# Minibinder design against an Imm33 domain protein

The target was the immunity protein Imm33 domain-containing protein from an uncultured Capnocytophaga species.

Target sequence: MTNSICEAFHSAYVPIEENAPVICIGSLSEAPIYGSKITDWDENGEEFSIWYLTFGEEVAEETPEEVLTVTELLQQRPILSDFLHLEADFCFIIEADGSYDVFKDS

Starting binder sequence: MEELEALMEAYLEGMREELRAMKEELKAAGEAYIEEGTEEARRRYKRVRRRYKVYLVEYMRAKRQFRRILRRLRQ

In silico complex, binder last:
């Protein structure tokens, strides 16, 4: 399975389920989009990674987090489909014009 | 121009150092929550996680702004 973003930035391709949760902050129509894949732990102590996405530059610190499925998210922002397959510890910034930056925060 | 780029990179490197420290703190808080299972450990874990993701967004914003500034100066 190949993906141009994963190839370009030397990430393994990580499949993601249509109903997988994504944590979203801000209004989905806003730009830029800041994405980071962060390690978390479930109630059983199992480690997992989850996408945190911030939409827009002027998001107040107390803005509530909302959980969307991948399907719900991609219906509104289809550009994200190229980025969600990045492995843990990757981050991205997508501009309003579609230009982007991808890096791994290690 | 080279001095400005060096200052921007030094600023970002300082943020990366802090992010690495926060990541270690987050790992420790997560392990403590799993081991203890207390509400106090859970609240501490969530607080550390929130600080980390807020700072990570601040880092990405700084990185974006520096890129935009440099692009404008080169035009």
């Amino acid at each position: 399975m190949t993906n141009s973003i994963c190839e370009a930035f030397h990430s393994a391709y990580v499949p993601i389920e249509e109903n997988a949760p994504v944590i979203c902050i801000g209004s989905l129509s806003e730009a830029p989009i800041y994405g980071s894949k962060i390690t978390d732990w479930d109630e059983n102590g199992e480690e997992f990674s989850i996408w945190y996405l911030t939409f827009g530059e002027e998001v107040a610190e107390e803005t509530p987090e909302e959980v969307l499925t991948v399907t719900e998210l991609l219906q509104q922002r289809p550009i994200l489909s190229d980025f969600l397959h990045l492995e843990a510890d990757f981050c991205f910034i997508i501009e309003a014009d579609g230009s982007y930056d991808v890096f791994k925060d290690s | 121009m080279e001095e400005l780029e060096a200052l921007m990179e030094a600023y970002l490197e300082g943020m990366r150092e802090e992010l690495r420290a926060m990541k270690e703190e987050l790992k420790a808080a997560g392990e403590a929550y799993i081991e203890e299972g207390t509400e106090e450990a859970r609240r501490r874990y969530k607080r550390v996680r929130r600080r980390y993701k807020v700072y990570l967004v601040e880092y990405m914003r700084a990185k974006r702004q520096f890129r935009r500034i440099l692009r404008r100066l080169r035009q």

All structures and binding effects described here were computed, not measured.

## 1. Positions 1, 45 and 60

For this binder, Met1 to Leu, Tyr45 to Phe and Met60 to Thr together were predicted to hinder binding greatly, so the starting design remained the reference. In helix 2, Phe45 still lay against target Trp41 but lacked the hydroxyl that had bonded to Asp40. The shorter Thr60 kept target Ile93 and Phe103 while losing Tyr34 and Cys91. Position 1 stayed off the interface. The pose shifted, and no single mutation could be blamed.

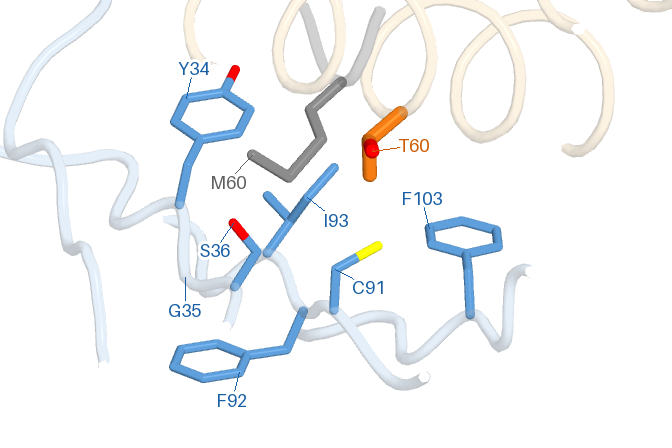
Met60 to Thr near target Tyr34, Cys91, Ile93 and Phe103, with the old side chain gray, the new one orange and target residues blue. Each close-up shows one of several predicted models, with close polar atoms joined by dashes; a bond that most other predictions lack is treated as absent in the text.

## 2. Positions 1, 67 and 71

The mutant with Met1 to Leu, Arg67 to Lys and Arg71 to Glu showed essentially unchanged predicted binding and was not kept. Positions 1 and 71 had no lasting target contact. Lys67, in helix 2, only grazed target Asp101, where arginine had formed a salt bridge, but it preserved the positive charge.

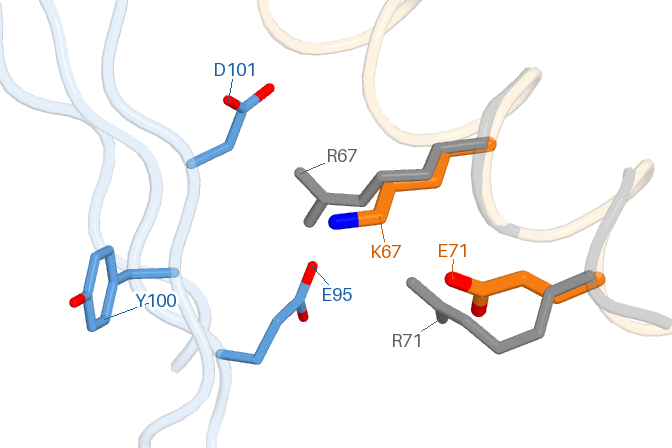
Arg67 to Lys and Arg71 to Glu, with target Glu95, Tyr100 and Asp101.

## 3. Positions 20, 23 and 34

Combining Arg20 to Leu, Lys23 to His and Ile34 to Thr, all in helix 1, worsened modelled binding. The shorter, largely neutral His23 lost the salt bridge to target Asp89, and Thr34 kept target Gly45 but lost Trp41. Either loss could have mattered, while position 20 remained peripheral.

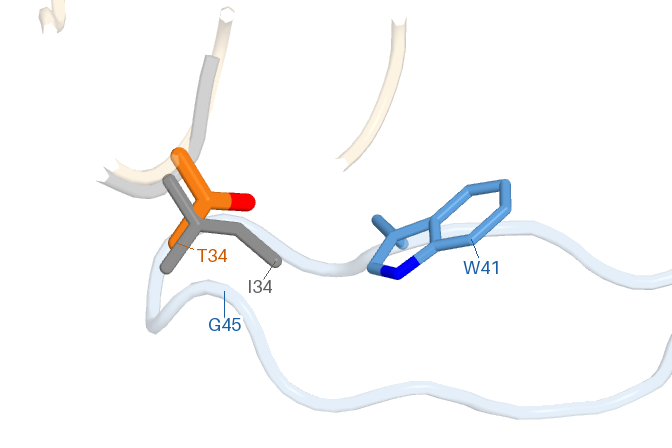
Ile34 to Thr beside target Trp41 and Gly45.

## 4. Positions 49, 52 and 56

In helix 2, Arg49 to Gln, Tyr52 to Arg and Leu56 to Phe were predicted to hinder binding. Gln49 reduced a salt bridge with target Asp40 to a hydrogen bond. Arg52 traded nonpolar contact with target Ile38 for a backbone hydrogen bond to Thr39, and Phe56 kept target Ile38 and Cys91 but lost Ser36. The new polar bonds apparently did not compensate.

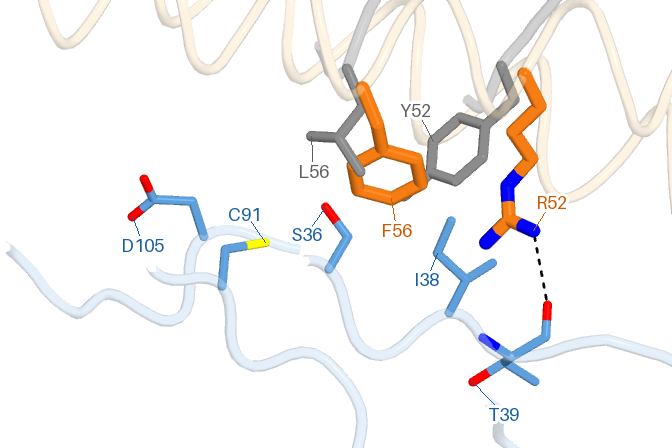
Leu56 to Phe and Tyr52 to Arg near target Ser36, Ile38, Thr39 and Cys91.

## 5. Positions 19, 23, 59 and 64

The mutant carrying Leu19 to Met, Lys23 to Gly, Tyr59 to Phe and Arg64 to Lys showed much poorer predicted binding. In helix 2, Arg64 had rested against target Pro32, Tyr34 and Ile93 while pairing with Glu57 and Glu95. Lysine kept only Ile93 and Glu95, suggesting that charge alone could not replace arginine's broad guanidinium group. As the pose shifted, Phe59 also left target Phe103, and positions 19 and 23 lost touch with the target.

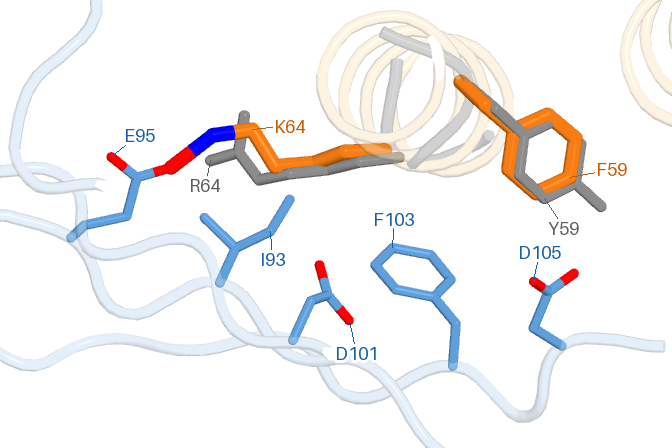
Arg64 to Lys and Tyr59 to Phe near target Ile93, Glu95, Phe103 and Asp105, with the old binder laid onto the new pose.

## 6. Positions 20, 26, 60 and 61

Together, Arg20 to Glu, Leu26 to Ile, Met60 to Leu and Arg61 to Leu sharply worsened modelled binding. The mutant could not be placed reliably, so its contacts were unknown. Leu61 could not have repeated arginine's side-chain hydrogen bonding near target Glu57, and Glu20 brought negative charge toward an acidic target, but these remained only possible causes.

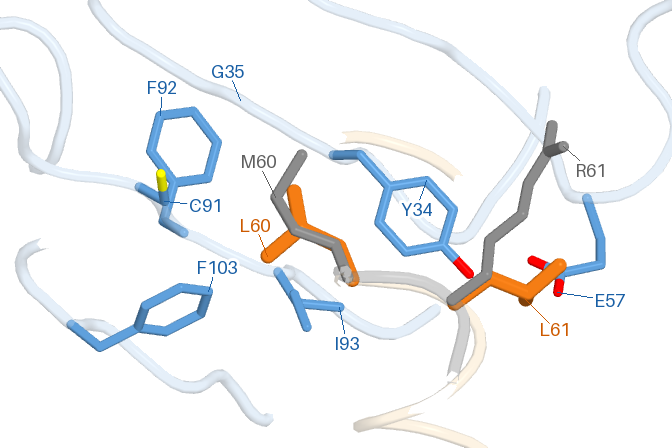
Met60 to Leu and Arg61 to Leu near target Tyr34, Glu57, Ile93 and Phe103, with the mutant laid onto the reference pose.

## 7. Positions 20, 34, 50 and 53

For this binder, Arg20 to Leu, Ile34 to His, Arg50 to Lys and Lys53 to Met were predicted to hinder binding. His34 lost target Trp41. In helix 2, Met53 kept target Tyr52 but gave up Ile38 and the Glu65 salt bridge, which binder Arg49 took over. Lys50 added contacts with target Ile25 and the Thr63 backbone, evidently without offsetting the other changes.

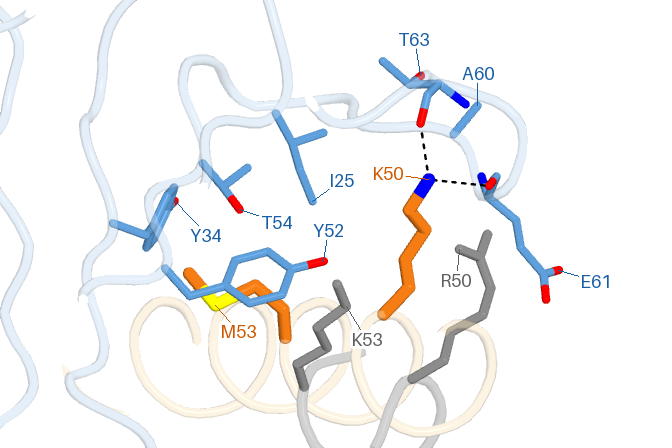
Arg50 to Lys and Lys53 to Met near target Ile25, Tyr52, Glu61 and Thr63.

## 8. Positions 23, 34 and 53

The Lys23 to Ile, Ile34 to Val and Lys53 to Met mutant showed far poorer predicted binding. No dependable pose emerged. Removing the lysines that had paired with target Asp89 and Glu65 plausibly reduced attraction to the acidic surface, though Val34 may also have contributed.

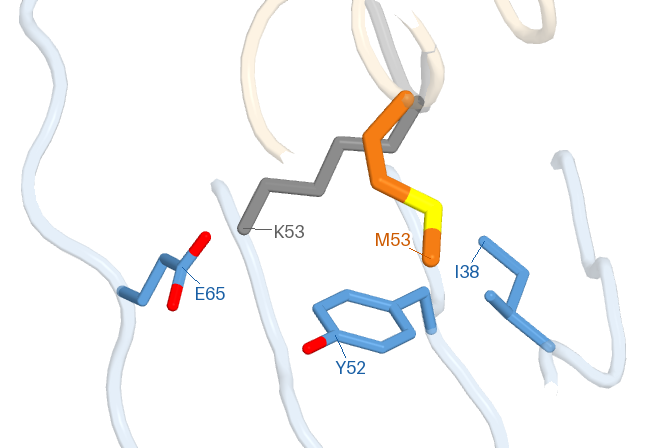
Lys53 to Met near target Ile38, Tyr52 and Glu65, with the mutant laid onto the reference pose.

## 9. Positions 19, 57 and 61

Leu19 to Arg, Val57 to Ile and Arg61 to Gln left modelled binding about the same and were not carried forward. Arg19 gained a salt bridge with target Asp105, and the larger Ile57 reached target Tyr34 and Thr54. Gln61 preserved both the contact with target Tyr34 and the hydrogen bond to the Glu57 backbone, so positive charge appeared dispensable there.

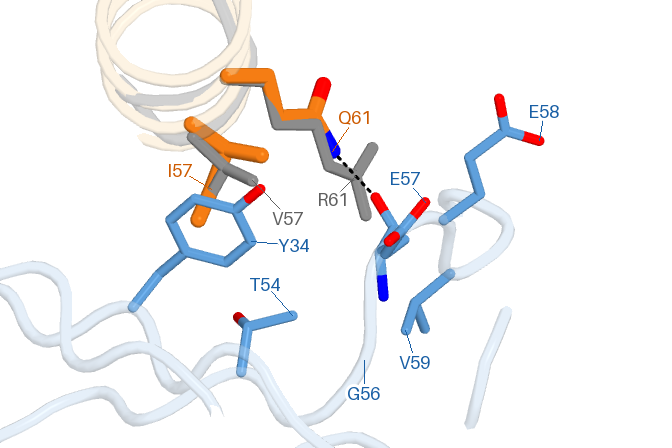
Arg61 to Gln and Val57 to Ile near target Tyr34, Thr54 and Glu57.

## 10. Positions 34, 50 and 61

Ile34 to Met, Arg50 to Gln and Arg61 to Glu were roughly binding-neutral in the prediction, and the reference stood. Met34 maintained contact with target Trp41 and Gly45, while Gln50 lost the hydrogen bond to the target's Glu61 backbone. The binder's new Glu61 stayed against target Tyr34 and bonded to the Glu58 backbone, suggesting that a long polar side chain sufficed whatever its charge.

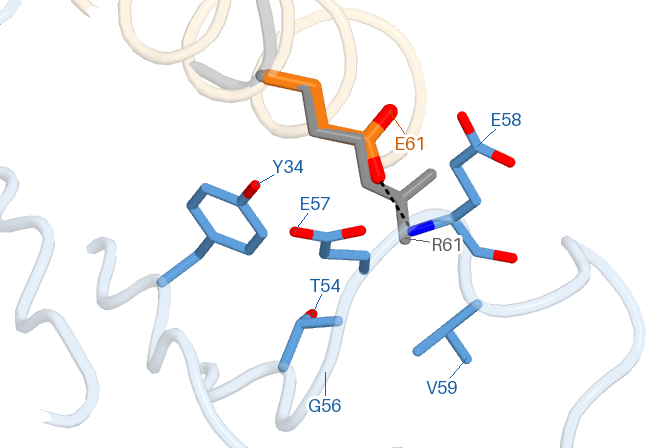
Arg61 to Glu near target Tyr34, Glu57 and Glu58.

## 11. Positions 30, 63 and 67

The Gly30 to Asp, Lys63 to Glu and Arg67 to Gln mutant showed much poorer predicted binding. Asp30, in helix 1, reached target Trp41, but Glu63 left target Phe103 and Gln67 lost the Asp101 salt bridge. Each mutation made the binder more negative, which probably suited this acidic target badly.

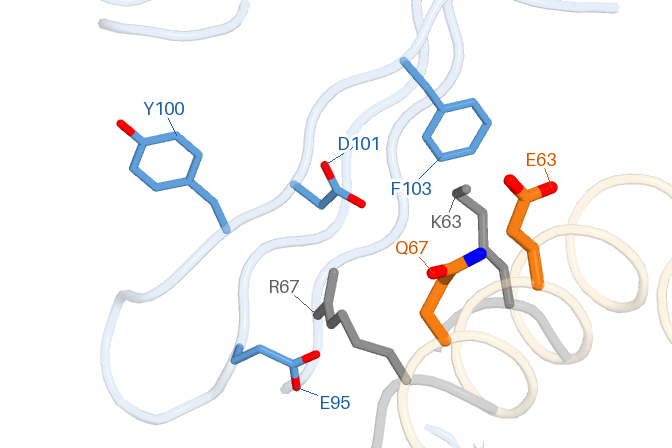
Lys63 to Glu and Arg67 to Gln near target Glu95, Asp101 and Phe103.

## 12. Positions 19, 30 and 45

Leu19 to Ile, Gly30 to Ala and Tyr45 to Phe improved modelled binding, and this mutant became the reference. Ala30 added a methyl group against target Trp41, which binder Leu26 now also touched, and alanine generally favors a helix more than glycine does. Phe45 stayed on that tryptophan without the hydrogen bond to target Asp40. Ile19 settled against target Asp105. Closer nonpolar enclosure of Trp41 was a likely explanation, though no mutation was isolated.

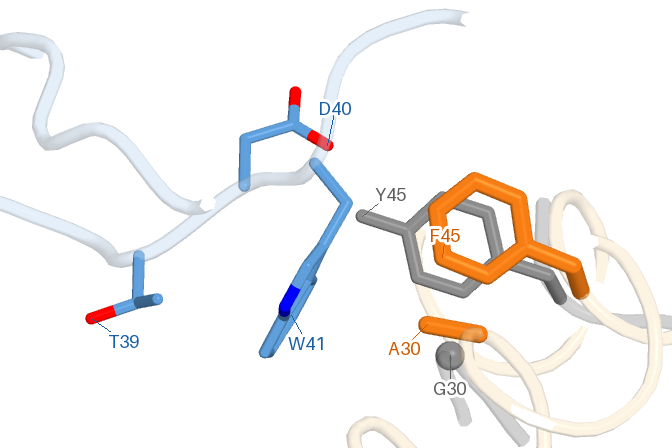
Tyr45 to Phe and Gly30 to Ala near target Thr39, Asp40 and Trp41.

## 13. Positions 30, 60, 61 and 64

For the new reference, Ala30 to Ile, Met60 to Gln, Arg61 to Gly and Arg64 to Gln were predicted to hinder binding severely. Ile30 retained target Trp41, but the pose moved. Gln60 left the nonpolar patch around target Ile93 and Phe103 for Ser36, Gly61 made no lasting contact, and Gln64 touched only target Tyr34. Helix 2 seemed to have lost its anchorage.

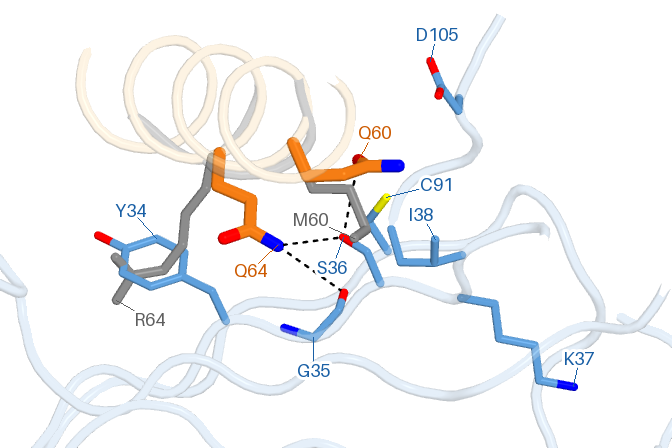
Arg64 to Gln and Met60 to Gln near target Tyr34, Ser36 and Cys91, with the old binder laid onto the new pose.

## 14. Positions 34, 59 and 64

The Ile34 to Val, Tyr59 to Phe and Arg64 to Ile mutant showed far poorer predicted binding. In a displaced pose, Ile64 sat on target Tyr34, Cys91, Ile93 and Phe103, without the salt bridges to Glu57 and Glu95. Phe59 lost target Phe103 and Asp105, and Val34 merely brushed target Asn44. Nonpolar contact at position 64 apparently could not substitute for ion pairing.

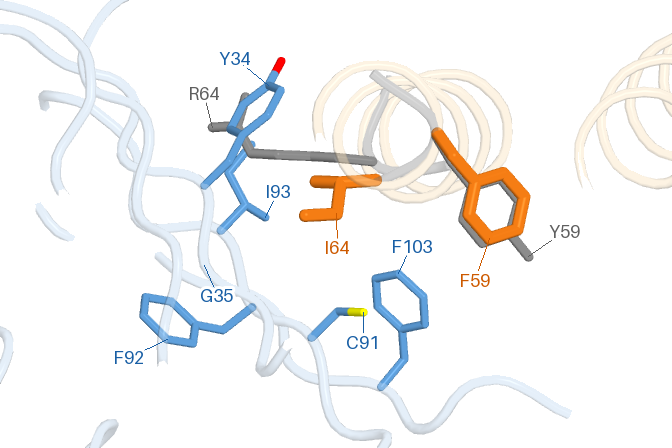
Arg64 to Ile and Tyr59 to Phe near target Tyr34, Cys91, Ile93 and Phe103, with the old binder laid onto the new pose.

## 15. Positions 16, 34 and 53

Arg16 to Gln, Ile34 to Leu and Lys53 to Met together greatly worsened modelled binding. Gln16, in helix 1, loosened from target Ser106, and Leu34 moved from target Gly45 to Asn44. Met53 again lost target Ile38 and Glu65, with binder Arg49 picking up the latter. These modest changes did not fully explain so large a drop.

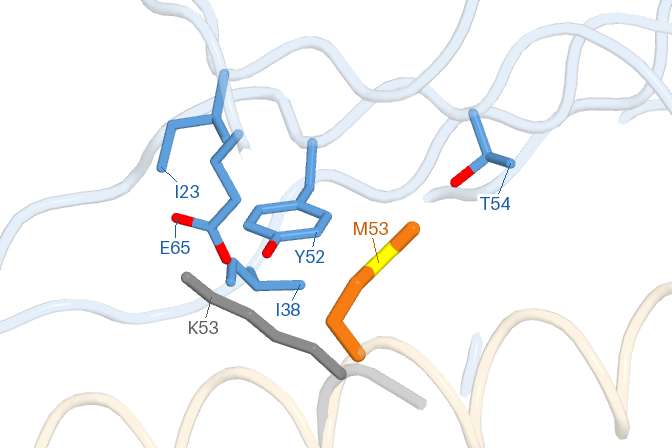
Lys53 to Met near target Ile38, Tyr52 and Glu65.

## 16. Positions 19, 34 and 64

Ile19 to Val, Ile34 to Ala and Arg64 to Gln were predicted to hinder binding strongly. The smaller Val19 and Ala34 only skimmed target Asp105 and Gly45, respectively. Gln64 retained target Ile93 and hydrogen-bonded to Glu95, but being neutral it formed no salt bridges, a likely part of the cost.

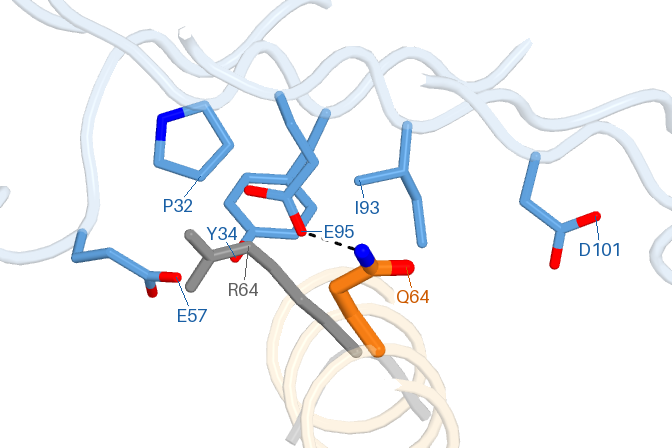
Arg64 to Gln near target Tyr34, Glu57, Ile93 and Glu95.

## 17. Positions 6, 54, 57 and 67

The mutant with Ala6 to Glu, Val54 to Arg, Val57 to Ile and Arg67 to Glu showed poorer predicted binding. Glu6 was away from the interface. In helix 2, Arg54 paired with target Glu61, and Ile57 met target Tyr34 and Thr54. Glu67, however, replaced salt bridges to target Glu95 and Asp101 with a like charge beside Asp101, which probably outweighed those gains.

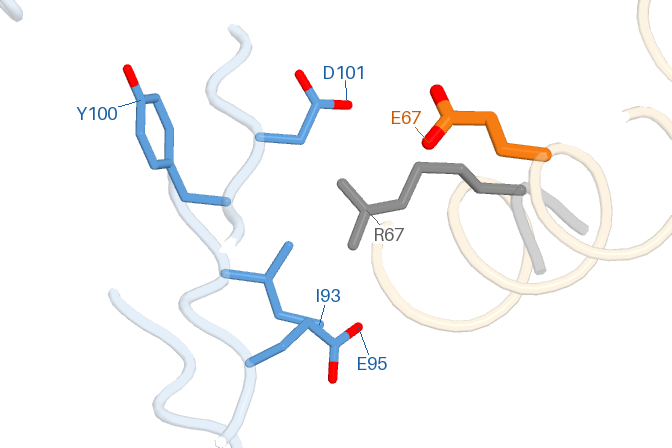
Arg67 to Glu near target Glu95, Tyr100 and Asp101.

## 18. Positions 14, 23, 53 and 67

Gly14 to Ala, Lys23 to Arg, Lys53 to Tyr and Arg67 to Glu made modelled binding much worse. Despite its charge, Arg23 lost lysine's links to target Asp89, Asp105 and Ser106, and Glu67 again faced target Asp101. Tyr53 exchanged target Ile38 and Glu65 for contact with Ile25 and hydrogen bonds to Thr54 and the Tyr52 backbone. Ala14 stayed clear of the target, so the disrupted charge pairs were the likelier cause.

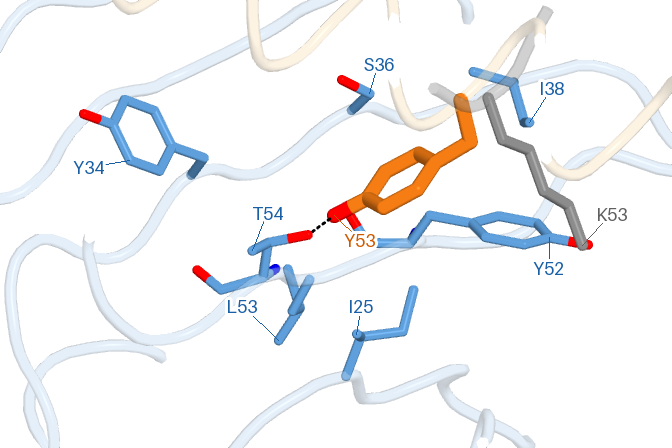
Lys53 to Tyr near target Ile25, Ile38, Tyr52 and Thr54.

## 19. Positions 52, 53, 60 and 67

For this binder, Tyr52 to Leu, Lys53 to Val, Met60 to Thr and Arg67 to Lys were predicted to help binding, giving a new reference. Leu52 only lightly touched target Ile38. Val53 kept target Tyr52 but not Glu65, perhaps leaving room for binder Arg49 and Arg50, which gained target Tyr52 and Ile25, respectively. Lys67 retained the salt bridge to target Asp101. Thr60 held target Tyr34, Ile93 and Phe103, whereas in mutant 1 it had lost Tyr34, so its effect seemed to depend on the accompanying residues.

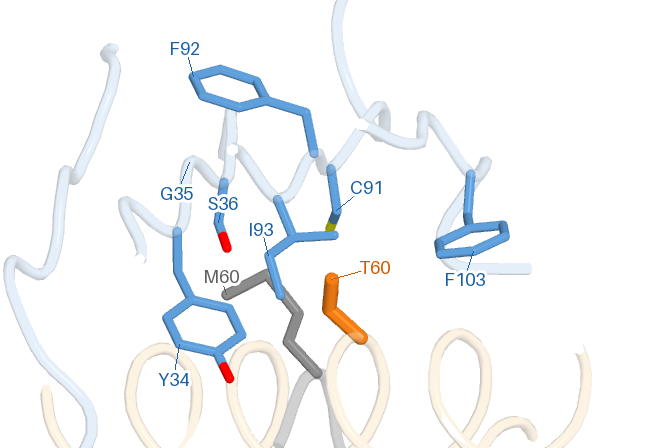
Met60 to Thr near target Tyr34, Cys91, Ile93 and Phe103.

## What the predictions favored

The best design was mutant 19, which also carried the mutations of mutant 12. It had a confidently modelled interface and far better predicted binding than the start.

Final binder sequence: MEELEALMEAYLEGMREEIRAMKEELKAAAEAYIEEGTEEARRRFKRVRRRLVVYLVEYTRAKRQFKRILRRLRQ

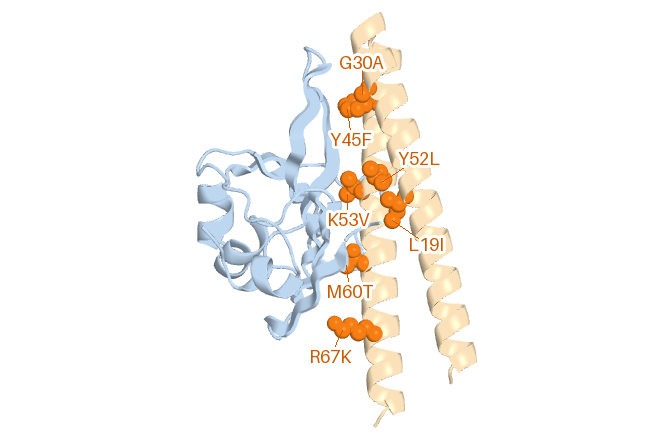
The final complex, with the target pale blue, the binder pale orange and side chains that differ from the start as orange spheres.

The predictions favored nonpolar contacts bordered by positive charges, although every mutation was tested alongside others. Target Trp41 was enclosed by binder Leu26, Lys27, Ala30 and Phe45. Nearby, binder position 34 fared best as isoleucine or methionine. The target's patch of Tyr34, Ile93 and Phe103 accepted methionine or, in the right setting, threonine at binder position 60, with Val57 and Lys63 alongside. Position 61 suited a long polar side chain, and a compact valine at position 53 suited target Tyr52.

Among the charged positions, binder Arg64 finally paired with target Glu95 and Asp101, and every mutant replacing it fared far worse. Lys23 paired with target Asp89 and Asp105, and every mutant replacing it, even with arginine, lost ground. Position 67 favored lysine or arginine opposite target Asp101. Binder Arg49 and Arg50 engaged target Asp40 and Glu65, respectively.

The predictions argued against acidic residues at binder positions 63 and 67, against shrinking position 34, and against giving up Lys23 or Arg64 for new contacts elsewhere.